Student: The target is a YaeQ family protein from Pseudomonadota: MALKATIYKATVNVADLDRNQFMDATLTLARHPSETQERMMLRLLAWIKYADERLQFSRGLSAEDEPEAWRHNDHMGIDLWIELGLPDERRIKKACTQAKEVALFTYNSRSAQIWWQQNQSKLATYNNLSIWYLDDDQLAKLSDFAARTMTLQATIQEGAIWLSDAQNNLEIHLTTWQQPA

The starting minibinder is: MDLDTTNPSPDEERVLRFYGLAIATFERLRDGHARRFWIRVFRRIREIYRQARRERAAAEAAGGR

In silico complex, binder last:
Amino acid sequence: MALKATIYKATVNVADLDRNQFMDATLTLARHPSETQERMMLRLLAWIKYADERLQFSRGLSAEDEPEAWRHNDHMGIDLWIELGLPDERRIKKACTQAKEVALFTYNSRSAQIWWQQNQSKLATYNNLSIWYLDDDQLAKLSDFAARTMTLQATIQEGAIWLSDAQNNLEIHLTTWQQPA
Amino acid sequence: MDLDTTNPSPDEERVLRFYGLAIATFERLRDGHARRFWIRVFRRIREIYRQARRERAAAEAAGGR
């Protein structure tokens, strides 16, 4: 059953000092009733970490064959595939075959640790795969920023992501489970 | 302030704006770890800005050949 999504707007200012990149963006996030605010905010964080003018959210949970976000090149190829959750190896293999780079953001601490233990050795063979993990405490603090209209500043340096708005600051540390070879 | 802020390019203006945002954030922080992190942020942003100025000046000089 298709239910109506709730529309969120985020104006983000990203200073990525690890990439020497400063950019502004206005993003629309459609949150379907099956998606938690935590997952939506993790999608936003993933976008910020890989910020690029051509990076777009896709149809997400409503499109089985699409990532959460992707960046296409000028030849309709996929340069970046952003995935969230704990997908099986078949889905990861598909993503790594179709895109030049894949970034997976895992969460749900207990389930993610079990998933990682079960899949780590198989996934190590993919040389275009990054795997990031965000623990439950940090995800909960990130989700507290959620509002229908958000104005956020993000500063990235030495792998840390500082997120702030008019009232709050949060220092976010993604755990690196895997990096491309 | 030691930065040369005269006649900035659009990219340089953006860096200066983010520098101002960083100052505003720093002024709200009391934690010593956070303050040390942000001092490194300031240093890095200033470095990026100065490098952009030098590269633009060098490109203008080379383009005059």
């Amino acid at each position: 059953m298709a239910l109506k999504a709730t529309i969120y707007k985020a104006t983000v200012n990203v200073a990525d000092l690890d990439r020497n990149q400063f950019m502004d963006a206005t993003l629309t996030l459609a949150r379907h009733p099956s998606e938690t605010q935590e997952r939506m905010m993790l999608r936003l964080l993933a976008w910020i970490k890989y910020a690029d003018e051509r990076l777009q959210f896709s149809r997400g949970l409503s499109a089985e064959d699409e990532p959460e976000a992707w960046r296409h090149n000028d030849h309709m190829g996929i340069d970046l595939w952003i995935e969230l959750g704990l997908p099986d190896e078949r889905r990861i293999k598909k993503a790594c075959t179709q895109a030049k780079e894949v970034a997976l953001f895992t969460y749900n601490s207990r389930s993610a640790q079990i998933w990682w233990q079960q899949n780590q050795s198989k996934l190590a063979t993919y040389n275009n795969l990054s795997i990031w993990y965000l623990d439950d405490d940090q995800l909960a603090k990130l989700s507290d920023f959620a509002a229908r209209t958000m104005t956020l500043q993000a500063t990235i340096q030495e792998g840390a992501i500082w997120l702030s708005d008019a009232q709050n600051n949060l220092e976010i540390h993604l755990t690196t489970w895997q990096q491309p070879a | 302030m030691d930065l040369d802020t005269t006649n900035p390019s659009p990219d340089e203006e953006r860096v200066l704006r983010f520098y101002g945002l960083a100052i505003a954030t720093f002024e709200r922080l009391r934690d010593g770890h956070a303050r040390r992190f942000w001092i490194r942020v300031f240093r890095r942003i200033r470095e990026i800005y100065r490098q952009a100025r030098r590269e633009r000046a060098a490109a203008e000089a080379a383009g005059g050949r």

Tutor: All structures and binding effects discussed here are computed, not measured.

Student: What happens with F18W and R28I in the binder?

Tutor: They are predicted to be tolerated, with no real gain, so the parent sequence stays. Like Phe18 in the first helix, Trp18 covers the target's Asn13, Val14, Ala15 and Phe22, but it misses Asp24. Binder Leu21 also leaves target Asn13. Arg28 only grazes the target, and Ile28 makes no lasting contact.

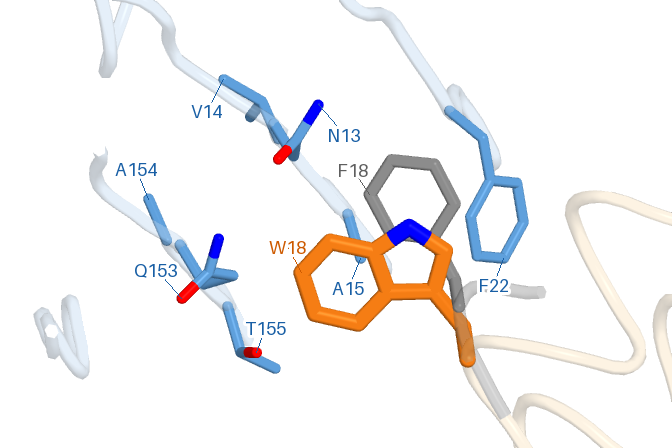
F18W near target Asn13, Ala15 and Phe22, with the old side chain gray, the new one orange and target residues blue. The close-ups each come from a single predicted structure, whose polar contacts are dashed; only those that persist from model to model count as bonds in the text.

Student: And F37I with R44Y?

Tutor: That mutant is expected to be a far weaker binder, and has no reliable placement. In the parent's second helix, Phe37 rests against target Gln157, Ala160 and Trp162, while Arg44 touches Leu17 and hydrogen-bonds to Asn20. Either substitution could be responsible.

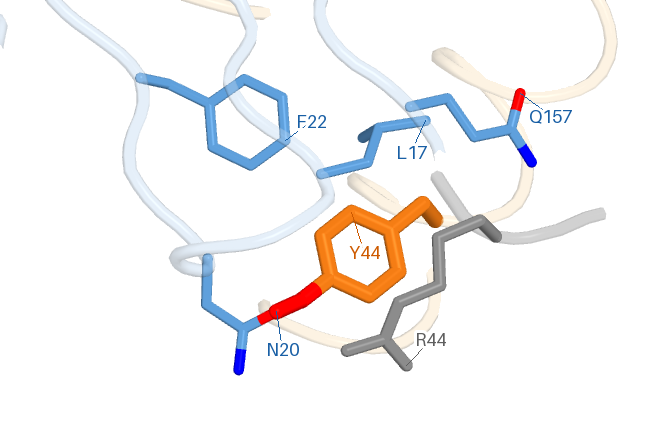
R44Y near target Leu17, Asn20 and Gln157.

Student: What about R28Q alone?

Tutor: It ranks about level, and the parent is kept. Arg28 merely brushes target Ser164, Asp165 and Asn169, so Gln28 probably sacrifices little by making no stable contact.

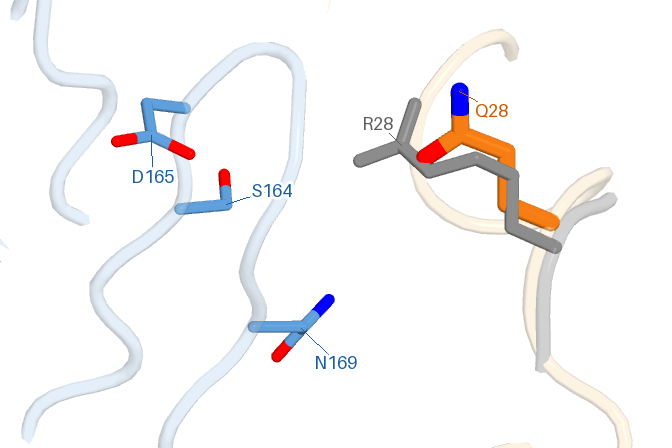
R28Q near target Ser164, Asp165 and Asn169.

Student: How do V41P and I48F fare?

Tutor: They are predicted to be very damaging, leaving no dependable complex. In the parent, Val41 meets target Leu17 and Thr155, and Ile48 meets Asn20 and Phe22. Proline may disrupt the second helix, though the bulkier Phe48 could also contribute.

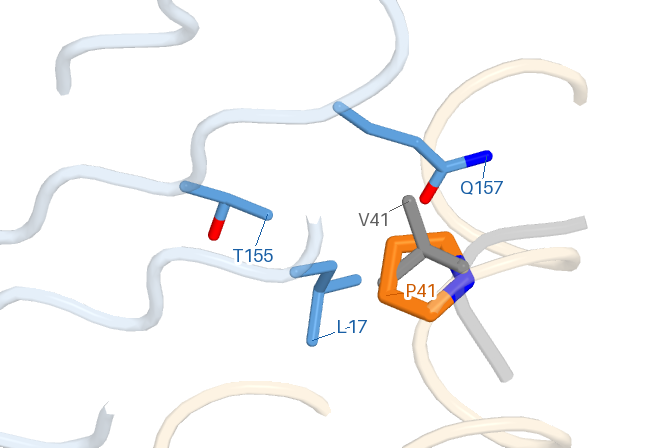
V41P near target Leu17, Thr155 and Gln157.

Student: And L21K with W38F?

Tutor: The calculation strongly disfavors them and finds no convincing binding mode. The parent's Leu21 lies against target Asn13, and its Trp38 against Thr155 and Trp162. Adding a charge or shrinking the ring could each spoil that fit.

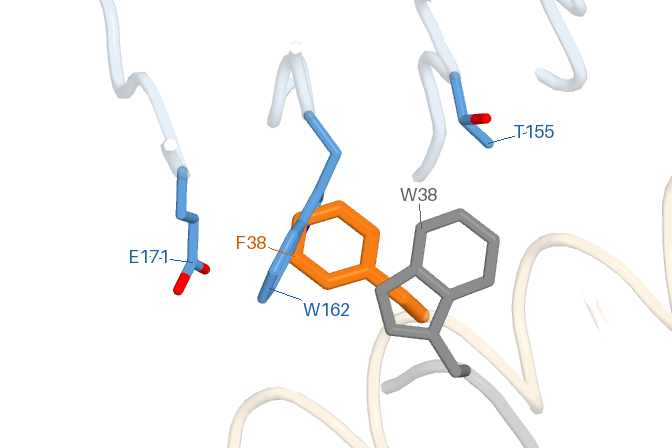
W38F overlaid on the parent's pose, near target Thr155, Trp162 and Glu171.

Student: What do T25Y and R28Y do?

Tutor: They are predicted to diminish binding. Thr25 hardly reaches the target, whereas Tyr25 contacts Trp162, Ser164 and Asn169, hydrogen-bonding to Trp162 and Asn169. However, Tyr28 finds no partner, and binder Leu21 and Leu29 lose target Asn13 and Trp162, respectively. The new contacts may come at the expense of existing ones.

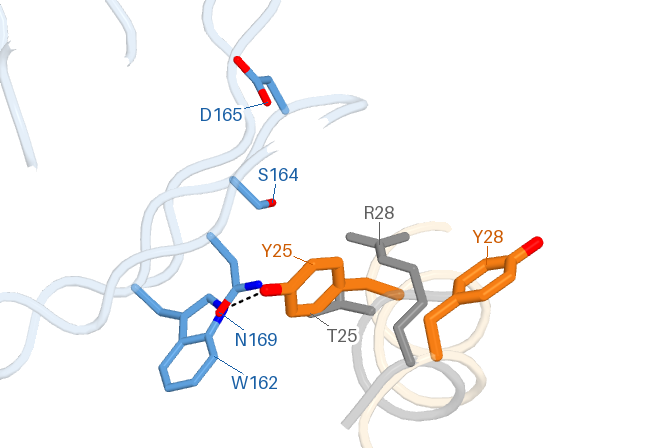
T25Y and R28Y near target Trp162, Ser164, Asp165 and Asn169.

Student: What about F42L?

Tutor: It is predicted to be advantageous, and this mutant becomes the parent sequence. Neither residue touches the target consistently, so contacts do not explain the gain. Leucine might sit better within the binder itself.

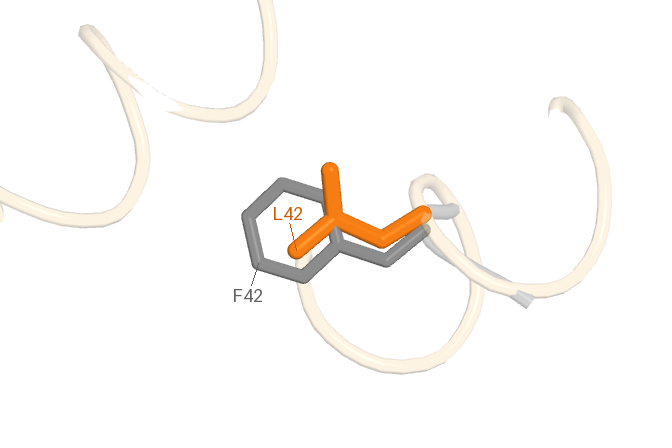
F42L, with no target residue close enough to be drawn.

Student: How about L21K with H33E?

Tutor: The mutant ranks far lower. Lys21 gains a hydrogen bond to target Asn13, but Glu33 loses the one His33 makes to target Glu171, and binder Phe18 leaves Asp24. The two glutamates may repel. Still, both Lys21 mutants fare badly, so lysine is also suspect.

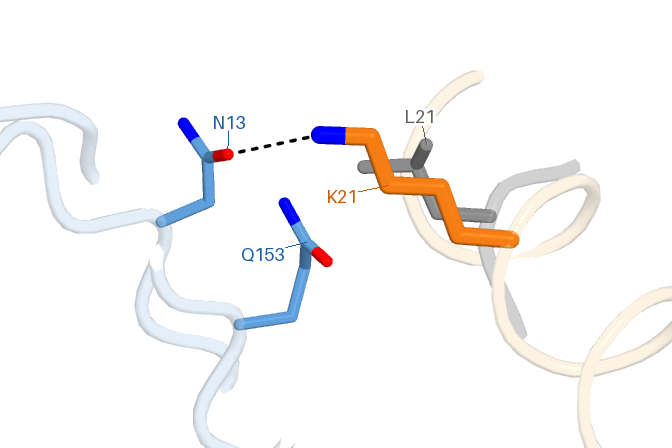
L21K near target Asn13 and Gln153.

Student: And F18Y with I48S?

Tutor: These are predicted to diminish binding sharply, with no trustworthy placement. Serine would give up much of the nonpolar surface that Ile48 offers target Asn20 and Phe22. Tyrosine adds a hydroxyl where Phe18 lies across the target's strands, and their effects cannot be separated.

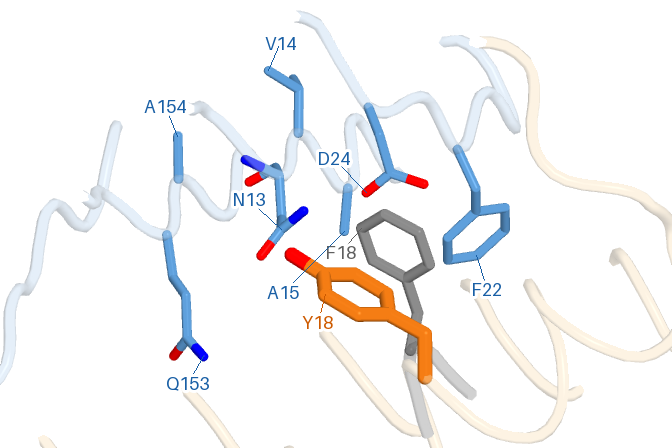
F18Y overlaid on the parent's pose, near target Asn13, Ala15, Phe22 and Asp24.

Student: What happens with R14S and A34S?

Tutor: A weaker binder is expected. Arg14 leans on target Phe22 and hydrogen-bonds to its backbone, while the short Ser14 scarcely reaches it. Ser34 keeps Ala34's contact with target Trp162. The visible loss is at position 14, though a hydroxyl beside that ring may also cost something.

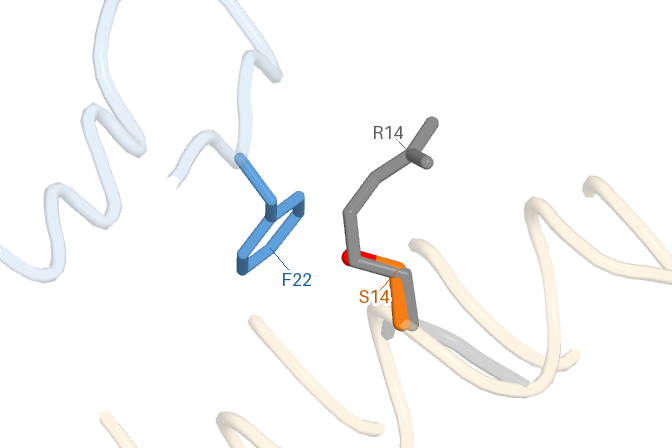
R14S near target Phe22.

Student: And R14Q with F37L?

Tutor: The calculation disfavors this pair. Gln14 preserves both interactions with target Phe22. Leu37, however, keeps only Trp162, losing Gln157 and Ala160, and binder Arg40 loses its salt bridge to target Glu158. This suggests that position 37 needs the broad aromatic ring.

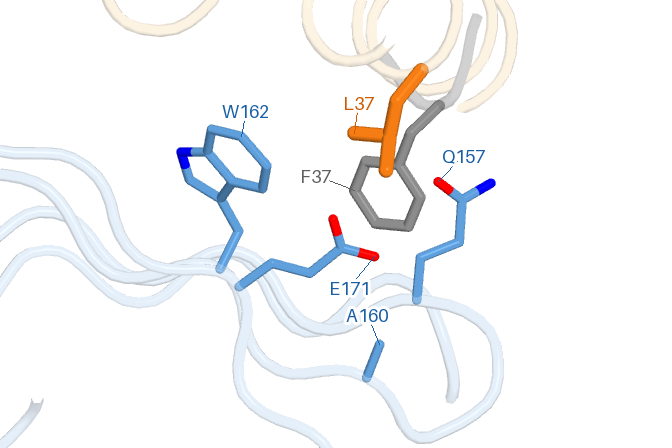
F37L near target Gln157, Ala160 and Trp162.

Student: What about R28S and V41H?

Tutor: They rank lower. Ser28 drops a marginal contact with target Asp165. His41 retains Leu17 and Thr155 and adds a hydrogen bond to Gln157, while binder Arg44 gains one to the Leu17 backbone. Yet binder Phe37 loses Gln157 and Ala160, so histidine may be crowding it out.

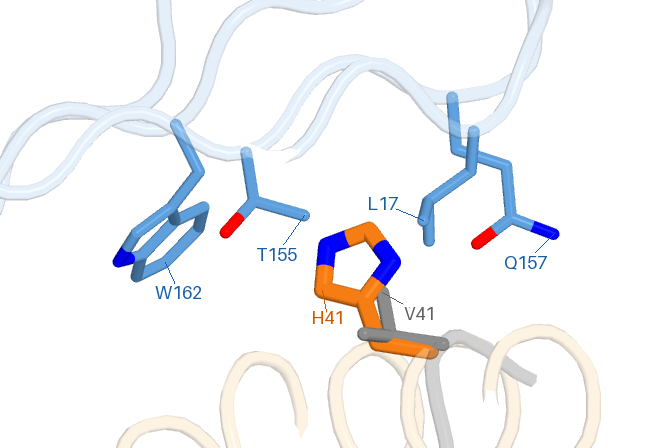
V41H near target Leu17, Thr155, Gln157 and Trp162.

Student: How do F18H and I45F fare?

Tutor: They are predicted to boost binding, and both enter the parent sequence. His18 still covers target Asn13, Val14, Ala15 and Phe22, and although it leaves Met23, it now hydrogen-bonds to Asp24. Phe45 adds Ala15 to Ile45's contacts with Leu17 and Phe22. Elsewhere, binder Arg28 bonds to the target's Asp165 backbone, Leu29 reaches Asn169, and Phe37 reaches Glu158. A polar ring beside the acid and fuller coverage of the hydrophobic patch could both help.

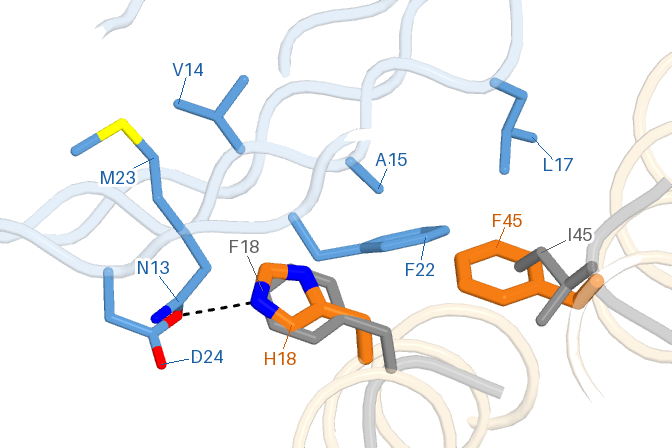
F18H and I45F near target Ala15, Leu17, Phe22 and Asp24.

Student: And A22V with F45H?

Tutor: That mutant is expected to be a much weaker binder. Ala22 skims target Gln153, and Val22 skims Thr155 instead. His45 keeps Leu17 and Phe22 but loses Ala15. Binder Leu21 gains target Gln153, while His33 loses its bond to Glu171. Histidine may be too polar for this patch, or valine may shift the helices.

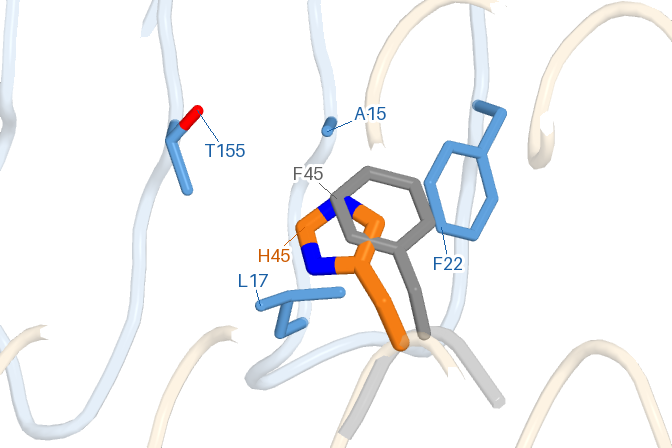
F45H near target Ala15, Leu17 and Phe22.

Student: What do L21M and R44N do?

Tutor: They are favored by the calculation and join the parent sequence. Met21 touches target Asn13 as leucine does. Asn44 trades arginine's contacts with Leu17 and Asn20 for a hydrogen bond to Gln157. The short amide may suit that partner, or flexible methionine may fit better, but neither is tested alone.

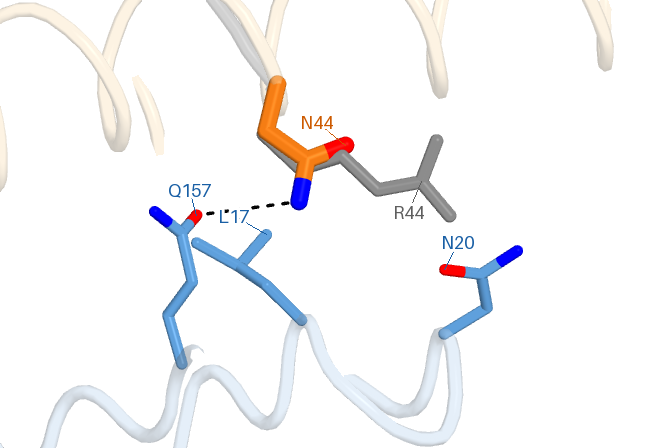
R44N near target Leu17, Asn20 and Gln157.

Student: And W38L with F45Y?

Tutor: They are predicted to be severely damaging, with no credible complex. Leucine removes the large ring that meets target Thr155 and Trp162, and tyrosine brings a hydroxyl toward the nonpolar Ala15, Leu17 and Phe22. Either could explain it.

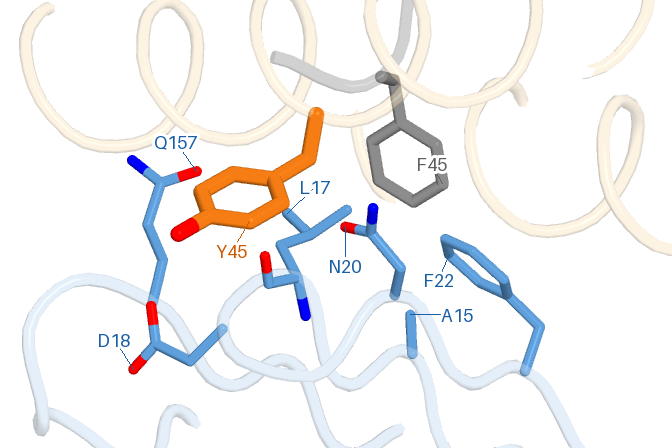
F45Y overlaid on the parent's pose, near target Ala15, Leu17 and Phe22.

Student: Which design is best overall?

Tutor: The one carrying F18H, L21M, F42L, R44N and I45F, which ranks far above the start and has a confidently predicted interface: MDLDTTNPSPDEERVLRHYGMAIATFERLRDGHARRFWIRVLRNFREIYRQARRERAAAEAAGGR

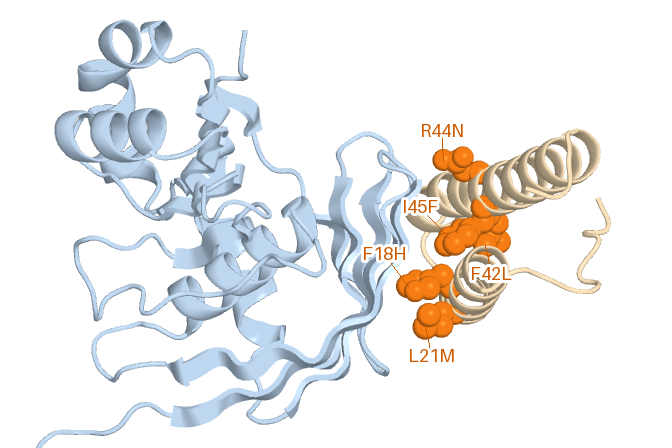
The final complex, with the target pale blue, the binder pale orange and side chains that differ from the start as orange spheres.

Student: So what does this target want from a binder?

Tutor: The predictions favor covering two patches, though most evidence comes from paired mutations. Around target Ala15, Leu17 and Phe22, they favor nonpolar Val41, Phe45 and Ile48, with His18 bridging to Asp24 and a long side chain at 14. Around target Trp162, they favor aromatic Phe37 and Trp38 beside a small Ala34.

Polar binder residues complete the modelled interface: Arg17 pairs with target Asp24, Arg40 with Glu158, His33 with Glu171, and Asn44 with Gln157. Methionine suits position 21, leucine is preferred at 42, and position 28 accepts some variation.

The calculations disfavor mutants with smaller side chains at 37 or 38, polar groups at 45 or 48, proline or histidine at 41, lysine at 21, or an acid at 33. Extra hydrogen bonds are no guarantee of better predicted binding when existing contacts are lost.